# Shaping a minibinder against a GCN5-related N-acetyltransferase

The target was a GCN5-related N-acetyltransferase from *Thermoanaerobacterium*.

Target sequence: MFRIKFASTDDMKFMEKIAKSFKIPFSCDVNRCICMVAVDEKPFGYICIEVNNNIARIVGHAVLPNYQLRGYGTMLLKVALNNLYDFGIKKAYIDYSDYDEFYIKNGFKKSNNGLTIDIDELFK

Starting binder sequence: SPQEIFPGLSEEEAEQAAKDLGQGLNLAAGLREMIPRTKSKKLLEAIEEVIERFIARLKAAGIPQFDDVIEELEELLEQARKKRAQ

This is the structural model for those sequences.
């Protein structure tokens, strides 16, 4: 059954495998981060968020090639941001990358150090 | 086996069709649970886009065995659209 859920310790091996397939550093820790996975039969996508001083930083976000360009990356992002909104977190950001246009299309704005979004404005 | 379900396809084509069918059934089952609980209009929009893209992919394949899952996904799309319009 398709699901988007908070990641468990058992999901970390699949998240790491996804990151390795894209040669992305994997530093996510389900005990220190808010991590979510998209699952078909196994995890096929994830998003990881560090929260410090009531500000969220997206530190990982990836979807396996067989599931790309189908809107799952956007759904993962919006589910994660909706949970941050429910937790009372008002701002999120991500470092600049080759994928900036994806986040800009999803309401992120350029700033000096990366892309930022006002979560309250997105979900009010 | 995949070729028993899709007898007119090569082994590789039948394997891909079986994956697409399984993903569609899993998506439909998951969204049937998720859509009624989703309050955010922005999240409903994202759900609709996923359904629309998946239906388009299945229709483009032209495989008759996809017809039932396509119909189910079309019903879920309408449910999401109605909920977003509330």
């Amino acid at each position: 059954m398709f699901r988007i859920k908070f990641a468990s310790t058992d999901d970390m091996k699949f998240m790491e495998k996804i990151a390795k397939s894209f040669k992305i550093p994997f530093s996510c820790d389900v005990n220190r981060c808010i991590c979510m996975v998209a699952v078909d039969e196994k995890p096929f996508g994830y998003i990881c968020i560090e929260v410090n001083n009531n500000i969220a930083r997206i530190v990982g976000h990836a979807v396996l090639p067989n599931y790309q360009l189908r809107g799952y990356g956007t759904m993962l992002l919006k589910v994660a941001l909706n949970n941050l909104y429910d937790f009372g977190i008002k701002k999120a950001y991500i470092d600049y990358s080759d994928y900036d246009e994806f986040y800009i299309k999803n309401g992120f704005k350029k700033s000096n150090n990366g892309l930022t979004i006002d979560i309250d404005e997105l979900f009010k | 086996s995949p070729q028993e379900i899709f007898p007119g396809l090569s082994e590789e084509e039948a394997e891909q069709a079986a994956k697409d069918l399984g993903q569609g059934l899993n998506l439909a089952a998951g969204l049937r649970e998720m859509i009624p609980r989703t309050k955010s209009k922005k999240l409903l929009e994202a759900i609709e886009e996923v359904i629309e893209r998946f239906i388009a992919r299945l229709k483009a394949a032209g495989i008759p065995q996809f017809d039932d899952v396509i119909e189910e996904l079309e019903e879920l799309l309408e449910q999401a659209r109605k909920k977003r319009a509330q």

All structures and binding changes described here were predicted by computation, not observed in experiments.

## 1. Q23→F + N26→E

Versus the starting design, the Q23→F + N26→E variant was predicted to be a far weaker binder. In the binder's first helix, Q23 had hydrogen-bonded to target Y67 and R70, and N26 to target D40. The variant could not be placed reliably. Glutamate may have been repelled by D40, but the effects of the two mutations could not be separated.

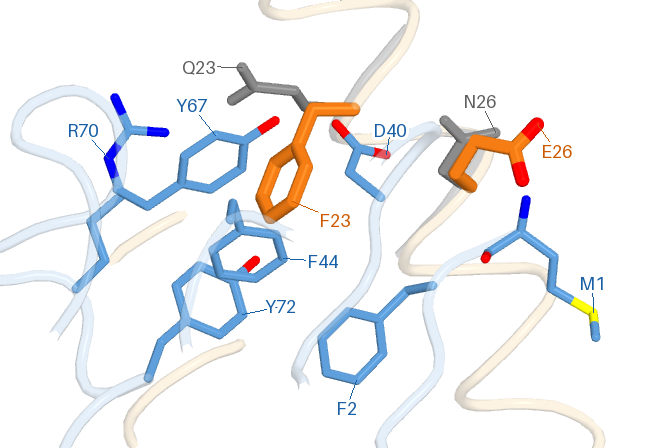
Q23→F + N26→E laid onto the earlier pose, with old side chains in gray, new ones in orange and target residues, including D40, Y67 and R70, in blue. Dashes in these pictures mark polar contacts in a single prediction; the text follows the consensus of the predictions, so the two can differ.

## 2. L27→I

In the model's view, L27→I was a large loss for binding. L27, in the binder's first helix, had rested against target F2, and with isoleucine no dependable binding mode emerged. Both residues are hydrophobic, so shape was the likely problem: isoleucine branches closer to the backbone.

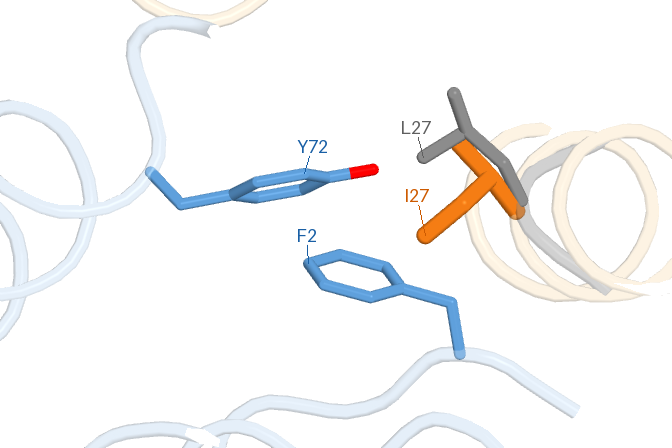
L27→I laid onto the earlier pose, beside target F2 and Y72.

## 3. V50→Q

V50→Q marked a large predicted regression from the running best, still the starting design. V50, in the binder's second helix, had nestled against G71, Y72 and M75 of the target. The variant's placement was uncertain, but a longer, polar side chain probably suited this close, largely nonpolar site poorly.

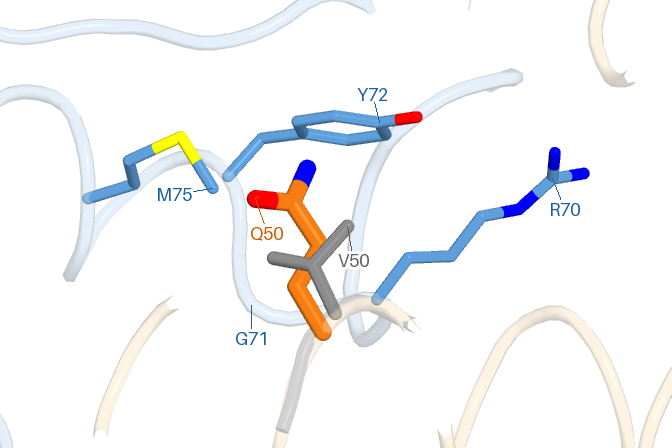
V50→Q laid onto the earlier pose, near target G71, Y72 and M75.

## 4. S40→M + R57→E

As far as predicted binding went, S40→M + R57→E was highly beneficial, and the variant became the running best. Binder S40, in a loop, had only grazed target N82 and F123, whereas methionine lay against both and reached L122. In the second helix, R57 had put a positive charge beside target R70; glutamate replaced that repulsion with a salt bridge.

Elsewhere, binder M34 gained contact with target M75, and binder K42 with target K78 and L122. Both mutations made chemical sense, and neither could be credited alone.

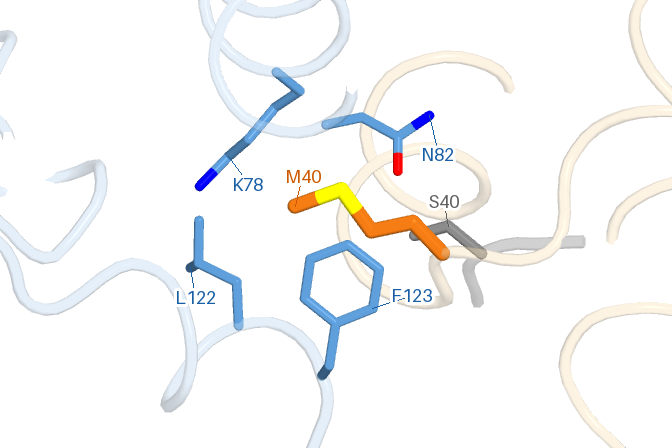
S40→M beside target N82, L122 and F123.

## 5. L31→H + E33→L

Versus the running best, the L31→H + E33→L variant was expected to bind far more weakly. In the first helix, L31 had touched target F2, and E33 target M1. No trustworthy arrangement emerged for the variant. A more polar histidine may have spoiled the hydrophobic contact with F2, although E33→L could also have contributed.

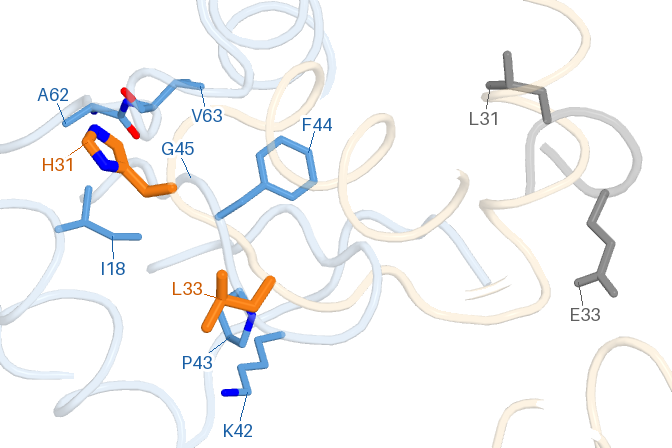
L31→H + E33→L laid onto the earlier pose, with target residues including I18, P43 and F44.

## 6. M40→R

By the model's account, M40→R was a gain for binding, and it was carried forward. Methionine in the binder's loop had leaned on target N82, L122 and F123. Arginine kept the F123 contact, reached Y85, hydrogen-bonded to N82 and formed a salt bridge with D86. A side chain combining packing with polar groups seemed to suit this mixed aromatic and polar patch, though the charge itself was not shown to be necessary.

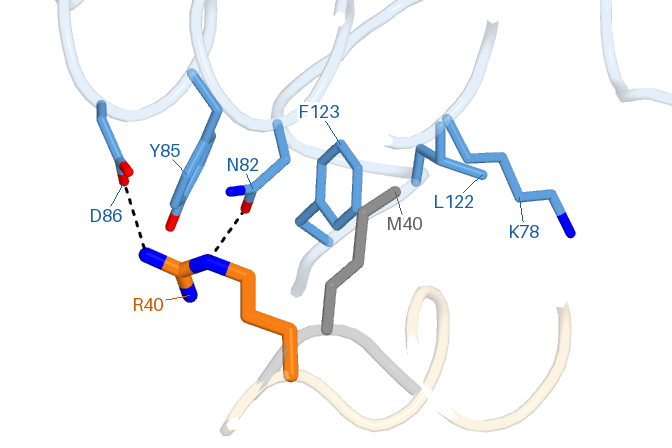
M40→R among target N82, Y85, D86 and F123.

## 7. R53→L

R53→L registered as a computed improvement on the running best and was kept. In the second helix, R53 had hydrogen-bonded to the backbone of target L69 and touched L69 and R70. Leucine retained only the R70 contact. Packing against that arginine without bringing a positive charge close plausibly outweighed the lost hydrogen bond.

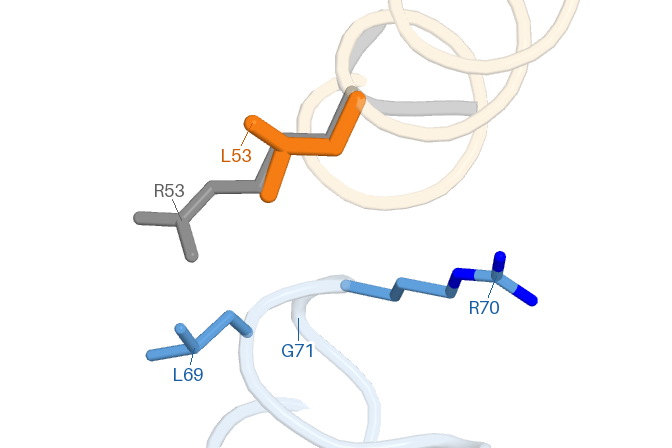
R53→L beside target L69, R70 and G71.

## 8. K42→D + A46→V

For modelled binding, K42→D + A46→V was detrimental, and the pair was dropped. Both positions lay in the second helix. Aspartate exchanged the lysine's contacts with target L122 and F123 for a hydrogen bond to N82. Valine touched target T74 and K78 as well as M75, which alanine had already reached. Lost hydrophobic contact at position 42 or crowding at position 46 could have been responsible.

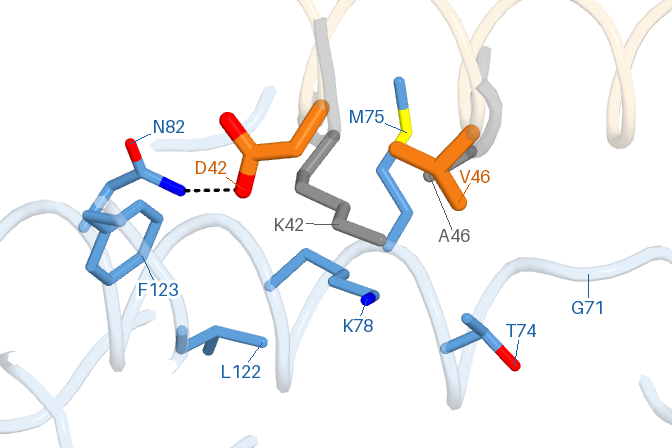
K42→D + A46→V with target T74, M75, K78, N82, L122 and F123.

## 9. F54→D

The F54→D variant was predicted to bind about as well as the running best and was not adopted. F54, in the second helix, had lain against target R70, whereas aspartate found no lasting partner. Binder Q23 also lost its hydrogen bond to R70. Apparently neither interaction contributed much.

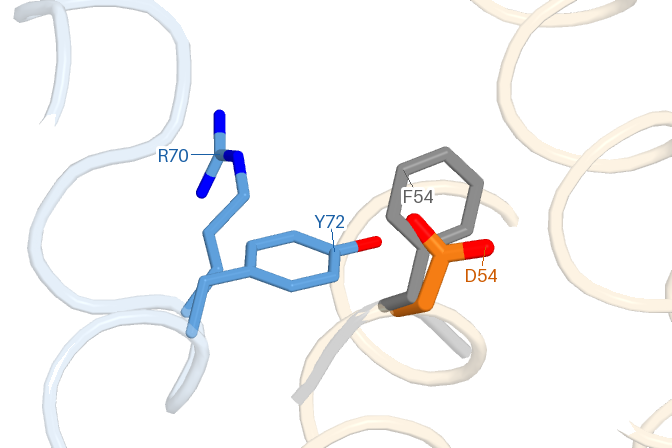
F54→D near target R70 and Y72.

## 10. Q23→F + L43→V

As the model saw it, Q23→F + L43→V was a gain for binding, and both mutations entered the running best. Phenylalanine gave up the glutamine's hydrogen bonds but spread across target D40, Y67 and Y72, and its ring may have suited the two tyrosines. In the second helix, valine kept the leucine's contacts with target K78 and N82 but lost V79. Nearby, binder A46 gained contact with target T74 and K78.

Neither mutation was tested alone. Still, F23 was evidently acceptable here, which suggested that N26→E had been the larger problem in step 1.

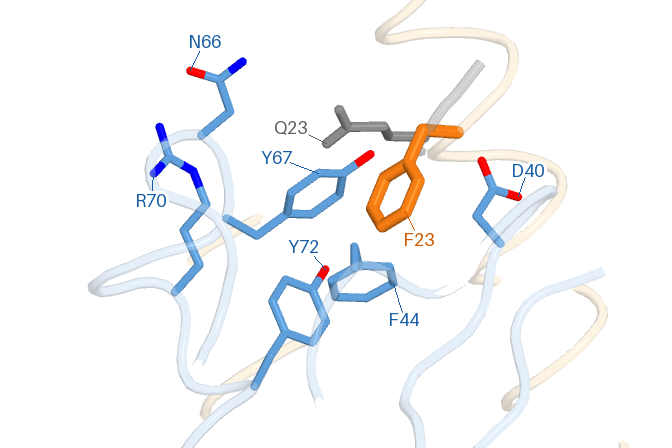
Q23→F beside target D40, Y67 and Y72.

## 11. F23→I + L53→D

F23→I + L53→D was a steep predicted regression from the running best. Isoleucine held on to target Y67 but lost D40 and Y72, while aspartate, unlike leucine, made no steady contact with target R70. A new salt bridge from binder D20 to R70 did not compensate. Reduced packing at either position could explain the result, and an acid placed near an arginine did not necessarily pair with it.

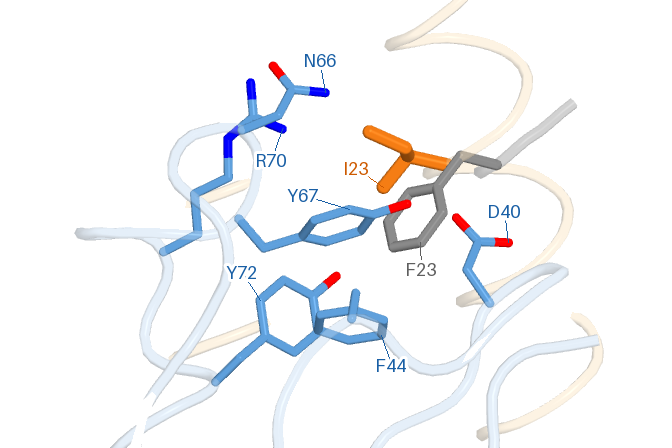
F23→I beside target D40, Y67 and Y72.

## 12. R40→P + V50→I

Where computed binding was concerned, R40→P + V50→I was detrimental. In the running best, binder R40 now lay against target Y85 and F123 without its earlier polar bonds; proline touched N82 and F123. Isoleucine met the same target residues as valine: G71, Y72 and M75. Binder A46 lost contact with target T74 and K78, so a stiffer loop or extra bulk at position 50 may have shifted the second helix.

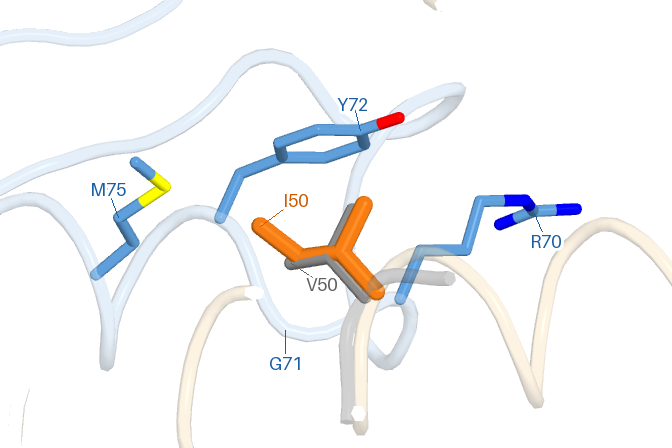
V50→I against target G71, Y72 and M75.

## 13. L27→F

Versus the running best, the L27→F variant was predicted to be the weaker binder. Phenylalanine kept the contact with target F2 and added Y72. However, binder L31 lost F2, and binder M34 moved from target M75 to I4. The larger ring seemed to gain its contact at its neighbors' expense, again pointing to a site suited to leucine's shape.

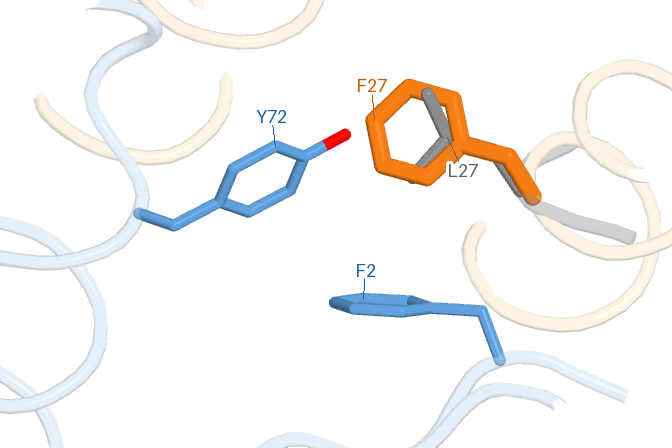
L27→F beside target F2 and Y72.

## 14. A46→L

In the prediction, A46→L was a severe loss for binding. The binder's alanine had sat against T74, M75 and K78 on a target helix, and the leucine variant could not be positioned with confidence. There was probably little room beyond a methyl group, consistent with the valine-containing pair in step 8.

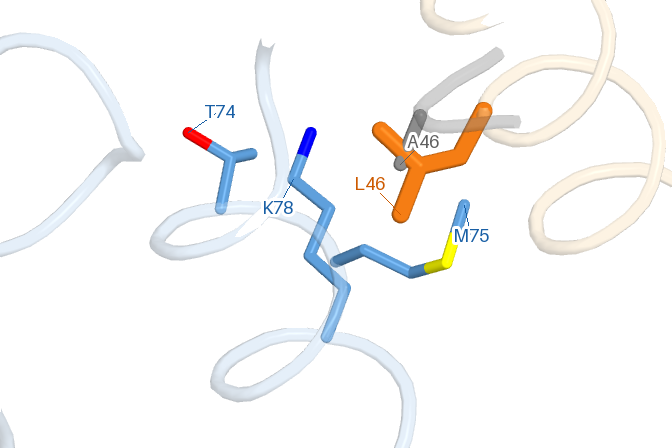
A46→L with target T74, M75 and K78.

## 15. K42→Q

K42→Q brought essentially no computed change from the running best, so lysine stayed. Glutamine preserved the contacts with target L122 and F123 and added a hydrogen bond to the L122 backbone. Enough length to reach these residues, which aspartate had lacked, appeared more relevant than a positive charge.

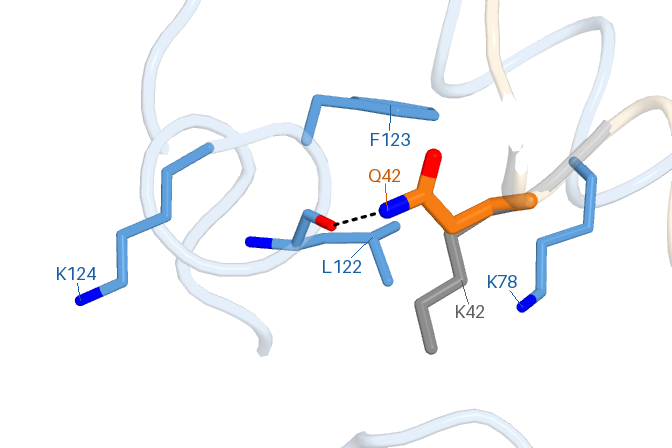
K42→Q beside target L122 and F123.

## 16. N26→M

As far as predicted binding went, N26→M was strongly detrimental. Methionine kept the contact with target M1 and the backbone-to-backbone hydrogen bond with F2, but lost the asparagine's hydrogen bond to target D40. Because this mutation stood alone, it gave the clearest sign that the short, polar side chain mattered.

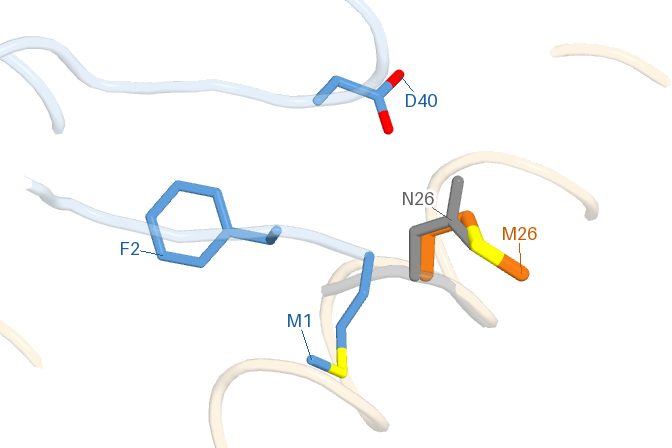
N26→M with target M1, F2 and D40.

## 17. R40→N

Versus the running best, the R40→N variant was expected to be about as good a binder, and arginine was retained. Asparagine gave up target Y85 but still touched F123 and hydrogen-bonded to N82. This loop position therefore seemed to accept different polar residues that reached the patch, whether charged or not.

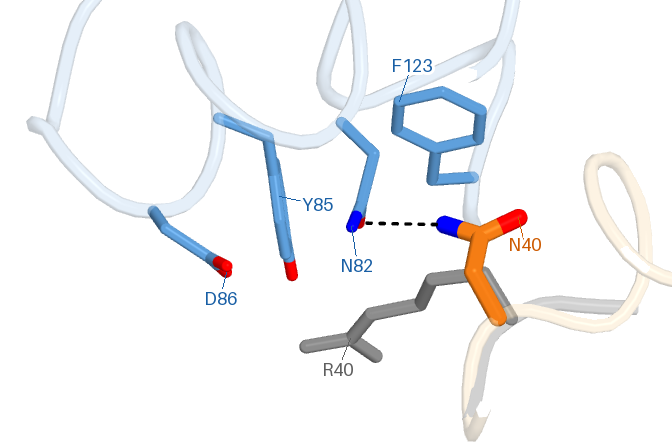
R40→N near target N82, Y85, D86 and F123.

## 18. N26→W + V50→L

By the model's reckoning, N26→W + V50→L was a large loss for binding. Binder N26 had hydrogen-bonded to target D40, and binder V50 had fitted against target G71, Y72 and M75. No reliable complex was available to explain the result. Both mutations added bulk where earlier variants had fared poorly, so either could have been responsible.

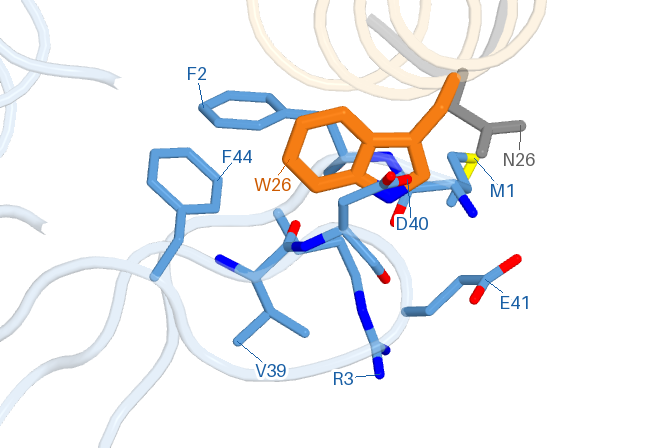
N26→W laid onto the earlier pose, near target M1, F2 and D40.

## The final design and what the target favors

The best design overall came from step 10 and was predicted to bind far better than the start, with a confidently modelled interface. It carried Q23→F + S40→R + L43→V + R53→L + R57→E.

Final binder sequence: SPQEIFPGLSEEEAEQAAKDLGFGLNLAAGLREMIPRTKRKKVLEAIEEVIELFIAELKAAGIPQFDDVIEELEELLEQARKKRAQ

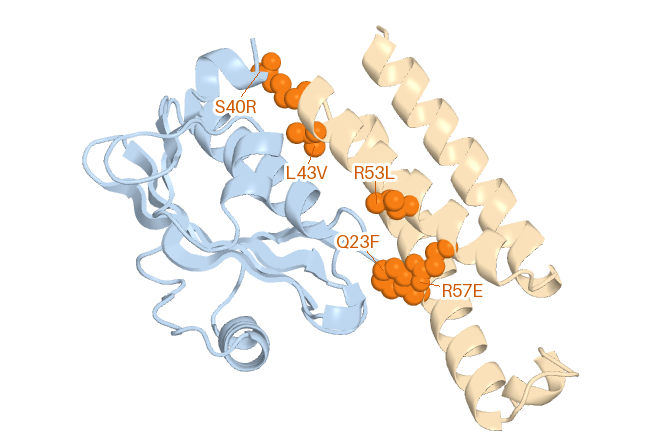
The final complex, with the target in pale blue, the binder in pale orange and side chains that differ from the start as orange spheres.

In the binder's first helix, the predictions favored asparagine at 26 to hydrogen-bond with target D40, and leucine at 27 against target F2. Paired mutations also supported leucine at 31, again facing F2, and an aromatic ring at 23 against target Y67 and Y72. In the second helix, they favored small nonpolar residues around target M75: alanine at 46 and valine at 50.

Near target R70, the preferred binder residues were leucine at 53 and, on paired evidence, glutamate at 57. The patch around target F123 was more permissive, accepting arginine or asparagine at binder position 40 and lysine or glutamine at 42.

The predictions argued against positive charge beside target R70, extra bulk at binder positions 46 and 50, a different shape at 27, and giving up the side-chain hydrogen bond at 26.